The target is a DUF3293 domain-containing protein from Sphaerotilaceae, and the sequence shown may be just one domain of it. The binder is a helical miniprotein of 90 residues.

Target sequence: MPQSNLASQVIAEAVSLMRAQAFPLFTFALYFDHESEALSVCADTEENSSQTVTAINQYNAKHFHRYVAEGDIQMAKLWQANLGRSLSLGDFSMVNLARTPASGVAQSDEFFLSLVHSVIAHEATILALSPTPERVVFACSGMTDEVAFVWSADGGTHT

Starting binder sequence: MEELLRILKRAYYSLRHAKNKTIDELEEFVERVEREFDLDDLPELKQFFNEMQEILEGAEDTGEDIEDVVNHFRIFLKHLIRFLKREIRR

The site has a largely helical side, with Ile56, Tyr59, Met75, Leu78 and Trp79 as its hydrophobic residues, and a side of strands and loops that includes Tyr31 and the acidic Asp145 and Glu146. The binder's third and fourth helices meet the former and its first helix the latter. All structures and binding effects described here, however plausible, are computed rather than measured. Each mutant is compared with the parent sequence, the best design up to that point.

## Mutant 1

F48Y/H72L/R74N replaces Phe48, which rests on target Met75 and Leu78, His72, which lies against target Tyr59, and Arg74, which bonds to target Gly90 and Asp91. Provided these substitutions are present, the binder's hold is predicted to loosen. No reliable pose emerges. Asparagine cannot keep the salt bridge, and tyrosine brings a hydroxyl to a greasy patch, so either may contribute.

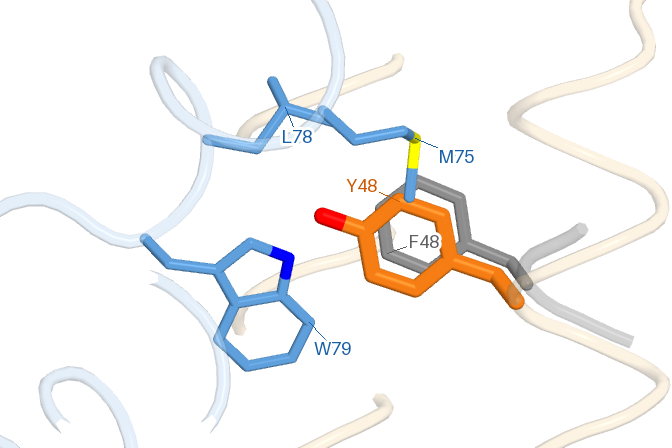
F48Y beside target Met75, Leu78 and Trp79, with the old side chain gray, the new one orange and target residues blue. Here and below, any dashes link polar atoms that lie close in one sampled model; the description keeps to bonds found in a majority of the models.

## Mutant 2

I7K/Y12H/N71F changes Ile7 and Asn71, neither in steady contact, and Tyr12, which touches target Gly90 and hydrogen-bonds to Asp91. Should the binder carry them, its predicted affinity rises, and this mutant becomes the parent sequence. The pose shifts: Phe71 settles on target Ala55, Ile56 and Asp91, and binder Lys9 pairs with target Asp145. Lys7 makes no lasting contact and His12 only grazes target Glu146, so the new aromatic packing is a plausible, though unisolated, source of the gain.

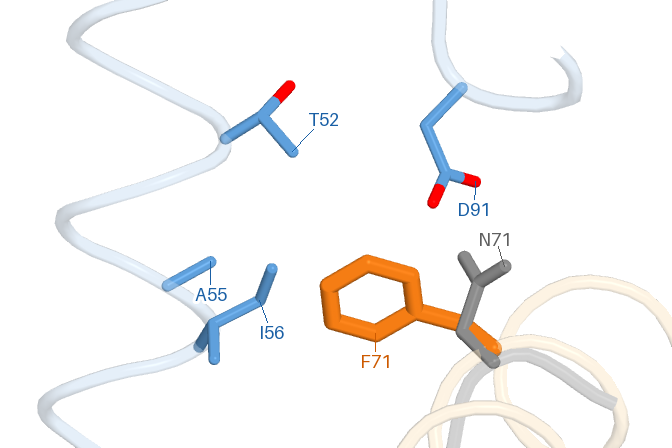
N71F with target Thr52, Ala55, Ile56 and Asp91, the old binder overlaid on the new pose.

## Mutant 3

R10H/R86Y removes Arg10, which hydrogen-bonds to target His34 and the Met143 backbone, and Arg86, which leans on target Leu78. Under this pair, computed affinity goes down. The model cannot place the binder with confidence. Rigid rings may be poor replacements for long, flexible arginines here.

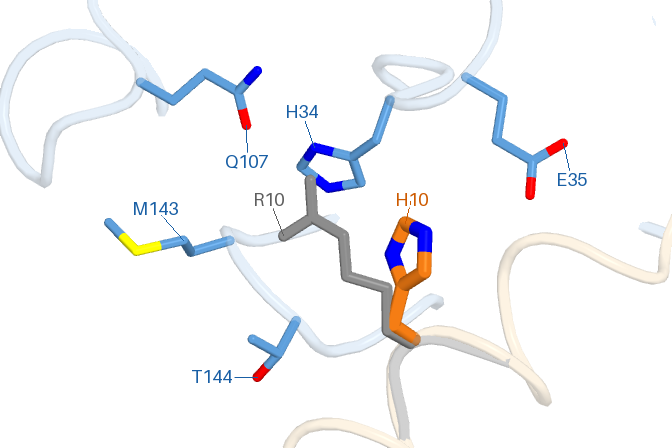
R10H near target His34, Glu35, Met143 and Thr144, overlaid on the parent's pose.

## Mutant 4

R6F/R16K/H72E alters Arg6, lying on target Thr144, Arg16, which touches target Gly90 and pairs with Asp91, and His72, against target Tyr59. With all three present, the modelled hold loosens sharply. No dependable pose remains. Lysine keeps the charge at position 16 but has fewer hydrogen-bond donors than arginine, which may matter.

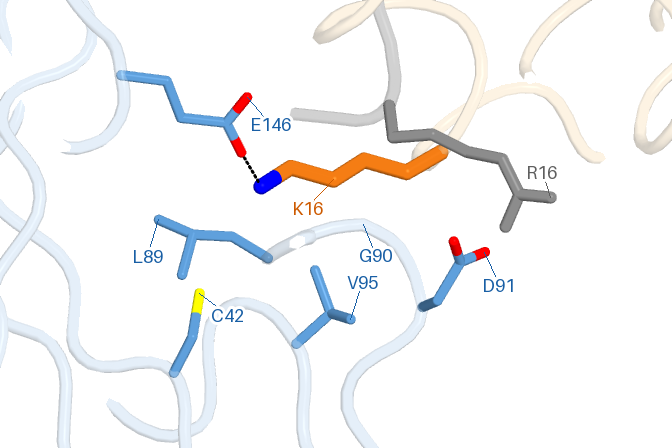
R16K among target Gly90, Asp91, Val95 and Glu146.

## Mutant 5

In Y13L/Q47K/E51Y, the outgoing Tyr13 is nestled among target Tyr31, Phe32, His34, Ser141 and residues 144 to 146. Gln47 brushes target Tyr67, Asp72 and Met75, while Glu51 forms a salt bridge with target Arg66 and a hydrogen bond with Tyr67. Should the binder carry this set, its predicted affinity falls steeply. The pose is uncertain. Losing the salt bridge while adding a positive charge nearby could be costly, as could leucine's inability to make side-chain hydrogen bonds.

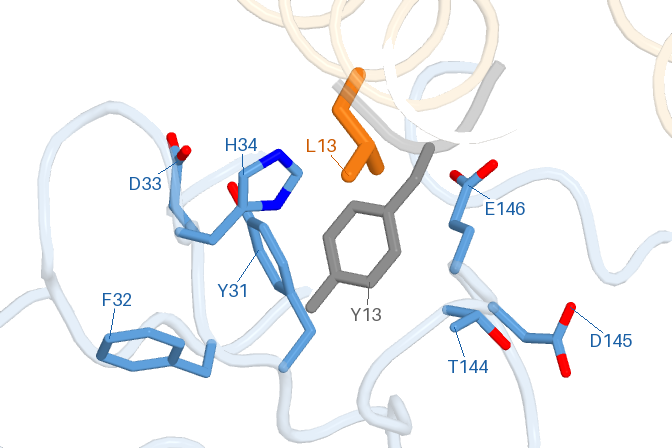
Y13L with target Tyr31, Phe32, His34 and Glu146.

## Mutant 6

R10S/Y13H shortens two first-helix residues: Arg10, bonded to target His34 and Met143, and Tyr13, bonded to target Phe32 and Ser141. Under these substitutions, predicted affinity goes down. No convincing pose results, perhaps because two neighbouring grips on the target's loops are disturbed at once.

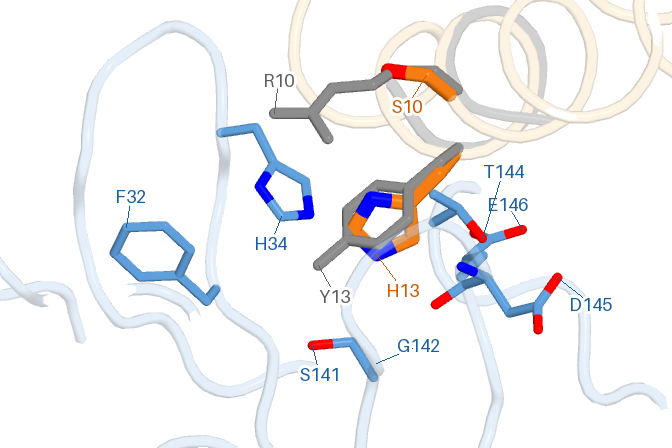
R10S/Y13H near target Phe32, His34, Ser141 and Thr144, overlaid on the parent's pose.

## Mutant 7

F48W/E51F/F71Y changes Phe48, on target Met75 and Leu78, Glu51, paired with target Arg66, and Phe71, on target Ala55, Ile56 and Asp91. Provided these are present, the binder's hold is expected to loosen greatly. Its placement is unresolved. The Arg66 salt bridge is again impossible, and both enlarged aromatics may crowd their surroundings.

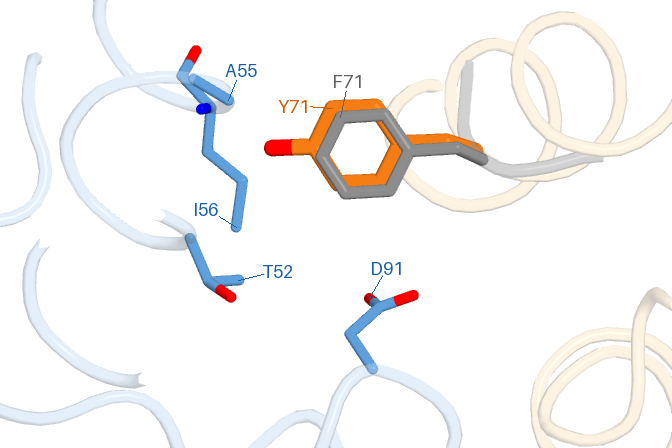
F71Y with target Thr52, Ala55, Ile56 and Asp91, overlaid on the parent's pose.

## Mutant 8

Y13E/R86M gives up the many contacts of Tyr13 around target His34, along with the packing of Arg86 on target Leu78. Should the binder carry both, its computed affinity holds about steady, and the parent sequence is retained. Glu13 hydrogen-bonds to target Tyr31 and His34 but sits close to the like charge of Asp33. Met86 makes no steady contact, while binder Lys85 gains a salt bridge to target Asp145. Gains and losses appear to cancel, and neither original residue seems indispensable.

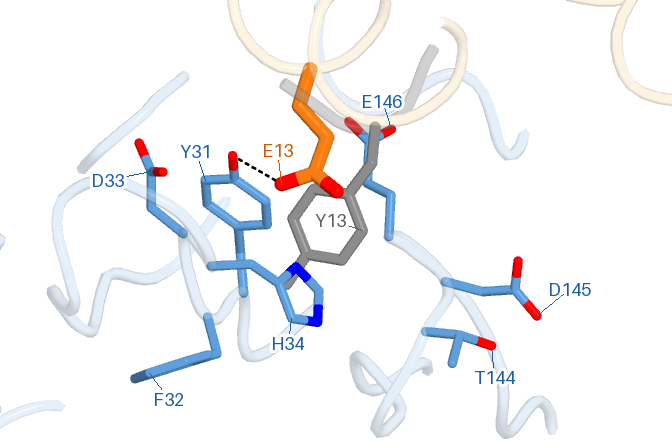
Y13E beside target Tyr31, Asp33 and His34.

## Mutant 9

R6Y/A18Y puts tyrosines in place of Arg6, on target Thr144, and Ala18, a loop residue just reaching target Asp33. Under this pair, modelled affinity goes down. Tyr6 still rests on Thr144 and Tyr18 finds no steady partner. Elsewhere, binder Arg10 loses its bond to target Met143 while binder Phe76 gains packing on target Tyr59 and His63. These mixed changes do not clearly explain the decline.

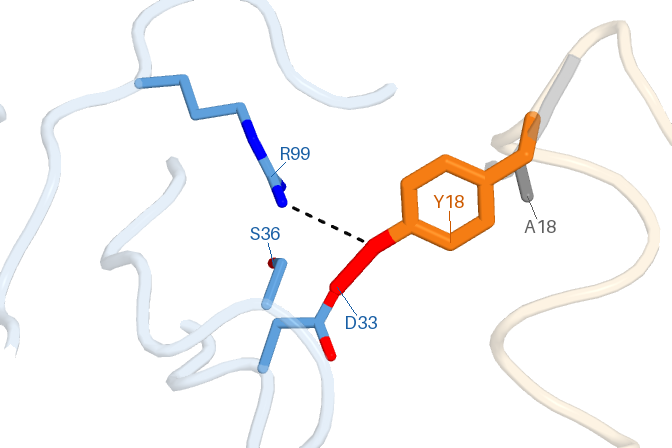
A18Y near target Asp33, Ser36 and Arg99, the old binder overlaid on the new pose.

## Mutant 10

Q47Y/E51Q replaces Gln47, at the fringe of target Tyr67, Asp72 and Met75, and Glu51, bonded to target Arg66 and Tyr67. Provided both are present, the predicted hold loosens markedly. No trustworthy pose is found. Glutamine keeps the shape of glutamate without its charge, suggesting that the charge matters, although the bulk of Tyr47 may share the blame.

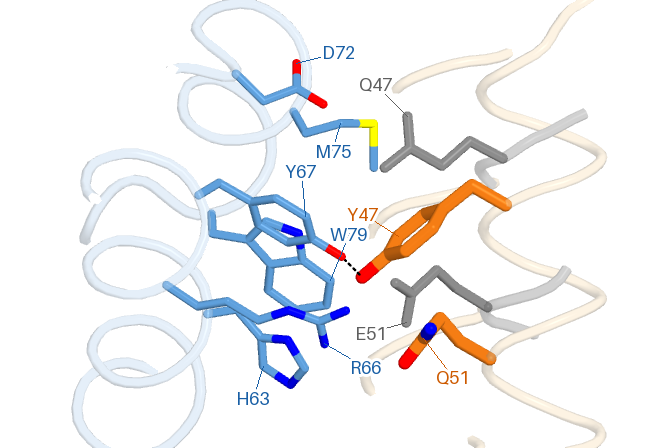
Q47Y/E51Q facing target Arg66, Tyr67, Asp72 and Met75.

## Mutant 11

R6F/Y13R/H79N changes Arg6, on target Thr144, Tyr13, among the target's loops, and His79, which bonds to target Asn60 and the Leu78 backbone and touches Trp79. Should the binder carry these, its predicted affinity rises, making this the new parent sequence. Phe6 keeps the Thr144 contact, Arg13 lies on target His34 and bonds to the Thr144 backbone, and Asn79 preserves the bond to Asn60. A positive residue at 13 probably suits this acidic neighbourhood, though no substitution is tested alone. Binder Arg10 loses its bonds to target His34 and Met143, so these appear dispensable.

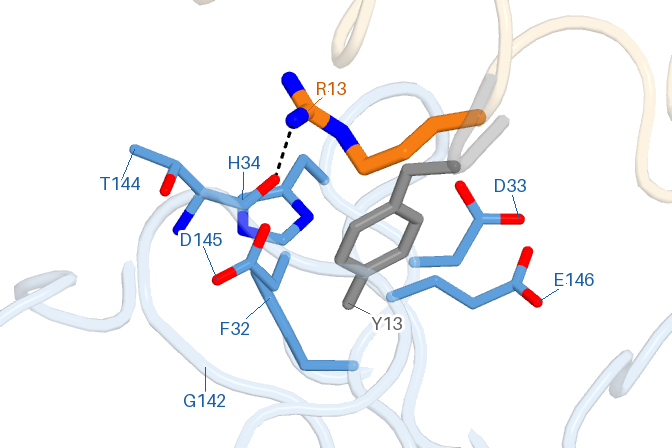
Y13R with target Asp33, His34, Thr144 and Glu146.

## Mutant 12

E2V/H72E alters Glu2, which has no steady partner, and His72, against target Tyr59. Under these substitutions, computed affinity goes up, and both are carried forward. The pose shifts, with Val2 on target Thr144, Glu72 still on Tyr59, and binder Phe6 spreading onto target His34, Asp145 and Glu146. Removing a negative charge near this acidic loop may help. Since R6F and H72E both belonged to mutant 4, their presence here casts suspicion on R16K, although the background differs.

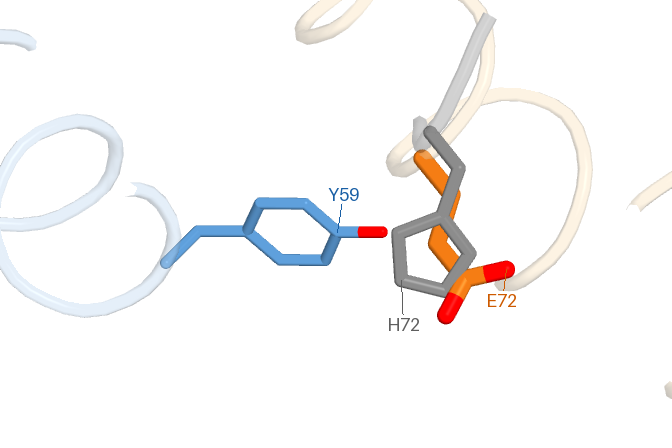
H72E against target Tyr59, the old binder overlaid on the new pose.

## Mutant 13

K9F/F48S/K85V removes Lys9 and Lys85, both salt-bridged to target Asp145, and Phe48, now resting on target Leu78 and Trp79. With these present, the binder's hold is predicted to loosen severely. The model settles on no firm pose. Asp145 loses both charged partners, and serine is probably too small and polar to cover the hydrophobic patch.

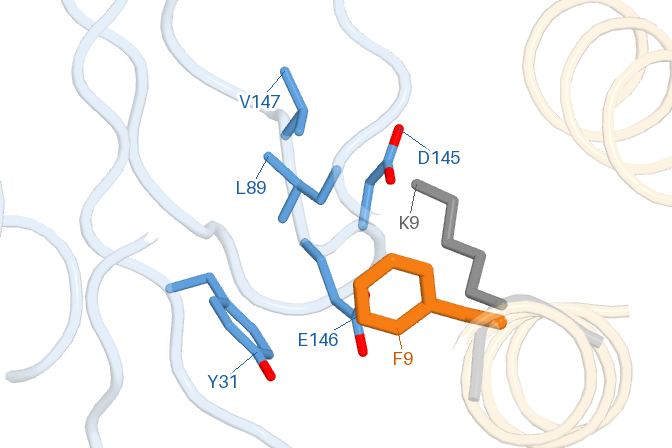
K9F near target Tyr31, Asp145 and Glu146, overlaid on the parent's pose.

## Mutant 14

R16V/R82Y replaces two arginines that bond to the target's backbone: Arg16 at Gly90 and Phe92, and Arg82 at Leu78, Gln80 and Ala81. Should the binder carry this pair, its expected affinity falls a long way. The binder shifts, leaving Val16 on target Tyr31 and Glu146 and Tyr82 without a steady contact, while binder Val2 and Phe6 lose packing. Neither replacement can donate several hydrogen bonds as arginine does, which likely costs the pose its anchors.

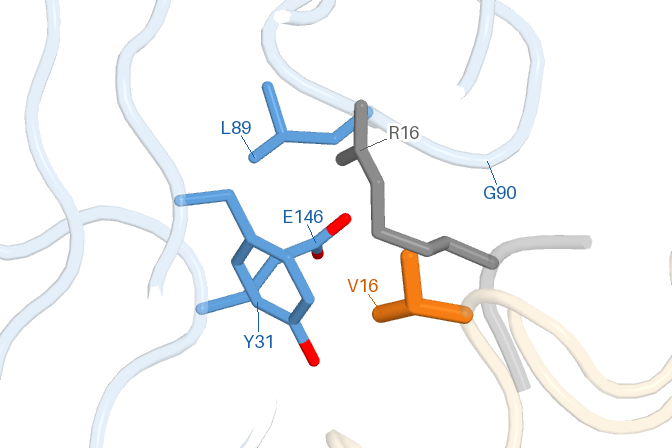
R16V with target Tyr31, Gly90 and Glu146, the old binder overlaid on the new pose.

## Mutant 15

E44R/N79E changes Glu44, lightly touching target Gln74, Met75 and Leu78, and Asn79, which bonds to target Asn60 and lies on Trp79. Under these substitutions, predicted affinity drops sharply. No pose is well supported. Burying a charge beside Trp79 may be unfavorable, but the charge reversal at 44 could also be responsible.

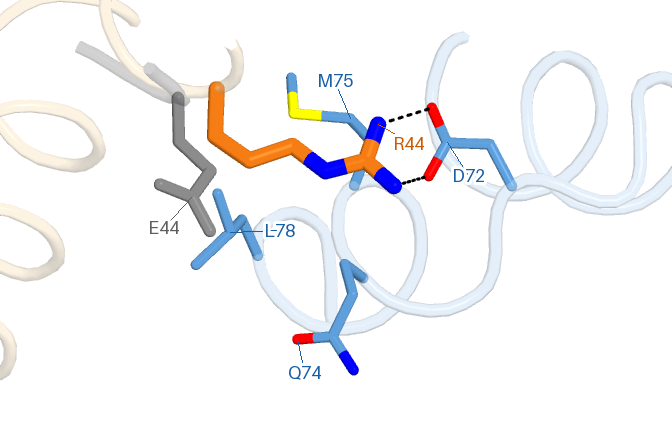
E44R beside target Asp72, Gln74, Met75 and Leu78.

## Mutant 16

E44Y/E51N replaces the lightly engaged Glu44, near target Met75, and Glu51, the partner of target Arg66 and Tyr67. Provided both are present, the modelled hold loosens greatly. In a shifted pose, Tyr44 packs against target Gln74, Met75 and Leu78, but Asn51 merely skims Tyr67, and binder Val2 and Phe6 lose contacts. The added packing apparently cannot repay the lost salt bridge.

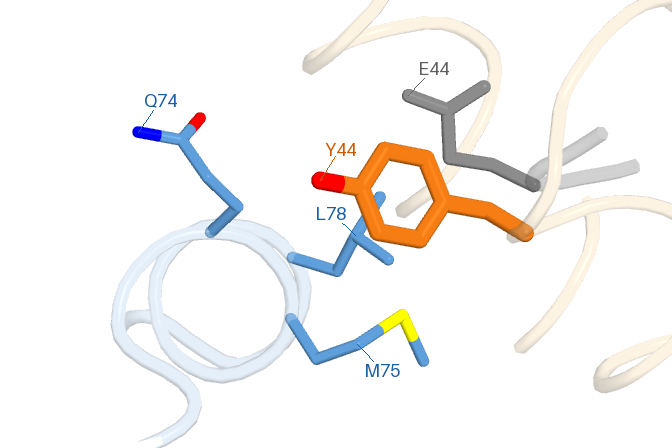
E44Y against target Gln74, Met75 and Leu78.

## Mutant 17

K9Y/F48L changes Lys9, paired with target Asp145 and touching Glu146, and Phe48, on target Leu78 and Trp79. Should the binder carry both, its predicted affinity rises, and the mutant replaces the parent sequence. Tyr9 hydrogen-bonds to Asp145 and stays on Glu146, Leu48 reaches target Met75 as well as Leu78 and Trp79, and binder Gln47 gains a bond to target Tyr67. Leucine may fit this patch better than an aromatic ring, and tyrosine offers a hydroxyl that Phe9 lacked, but their effects are not separated.

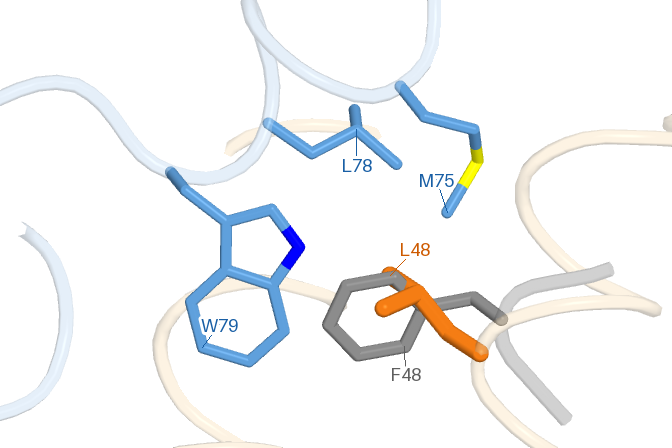
F48L against target Met75, Leu78 and Trp79.

## The resulting design

Mutant 17 is the best design overall, with a confidently modelled interface and predicted binding far better than at the start. It carries E2V/R6F/I7K/K9Y/Y12H/Y13R/F48L/N71F/H72E/H79N.

Final binder sequence: MVELLFKLYRAHRSLRHAKNKTIDELEEFVERVEREFDLDDLPELKQLFNEMQEILEGAEDTGEDIEDVVFEFRIFLKNLIRFLKREIRR

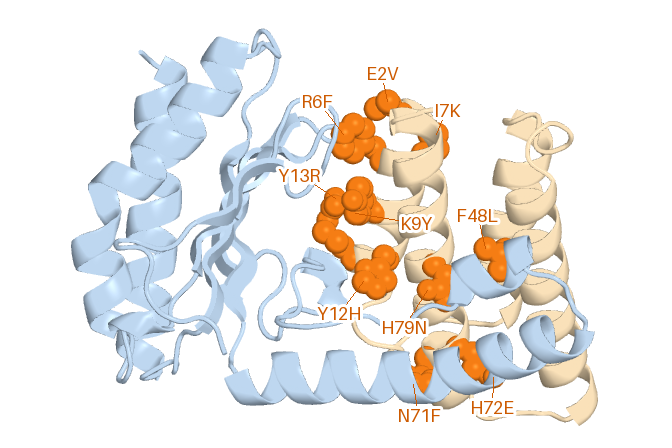
The whole final complex, with the target pale blue, the binder pale orange and side chains that differ from the start as orange spheres.

Because substitutions always come in groups, preferences at single positions remain inferences. On the target's helical side, the predictions favor a mid-sized hydrophobic residue at binder position 48, covering target Met75, Leu78 and Trp79, with binder Phe71, Ile75 and Phe76 spanning target Ala55, Ile56, Tyr59 and Trp79. Polar contacts frame this core: binder Glu51 with target Arg66 and Tyr67, Glu72 with target Tyr59, and a neutral Asn79 with target Asn60.

Elsewhere, they favor positive charges and hydrogen-bond donors. Binder Arg16 and Arg82 grip the target's backbone, Arg74 and Lys78 pair with target Asp91, and Arg13 now bridges target Asp33 and Glu146. Target Asp145 takes a hydrogen bond from binder Tyr9 and a salt bridge from Lys85, while binder Val2 and Phe6 cover target Thr144.

The predictions argue most consistently against removing the negative charge at binder position 51, since every mutant that does so fares far worse. They also disfavor combinations that replace binder Arg16, Arg82 or Glu44, put tyrosine, tryptophan or serine at 48, or place an acid at 79.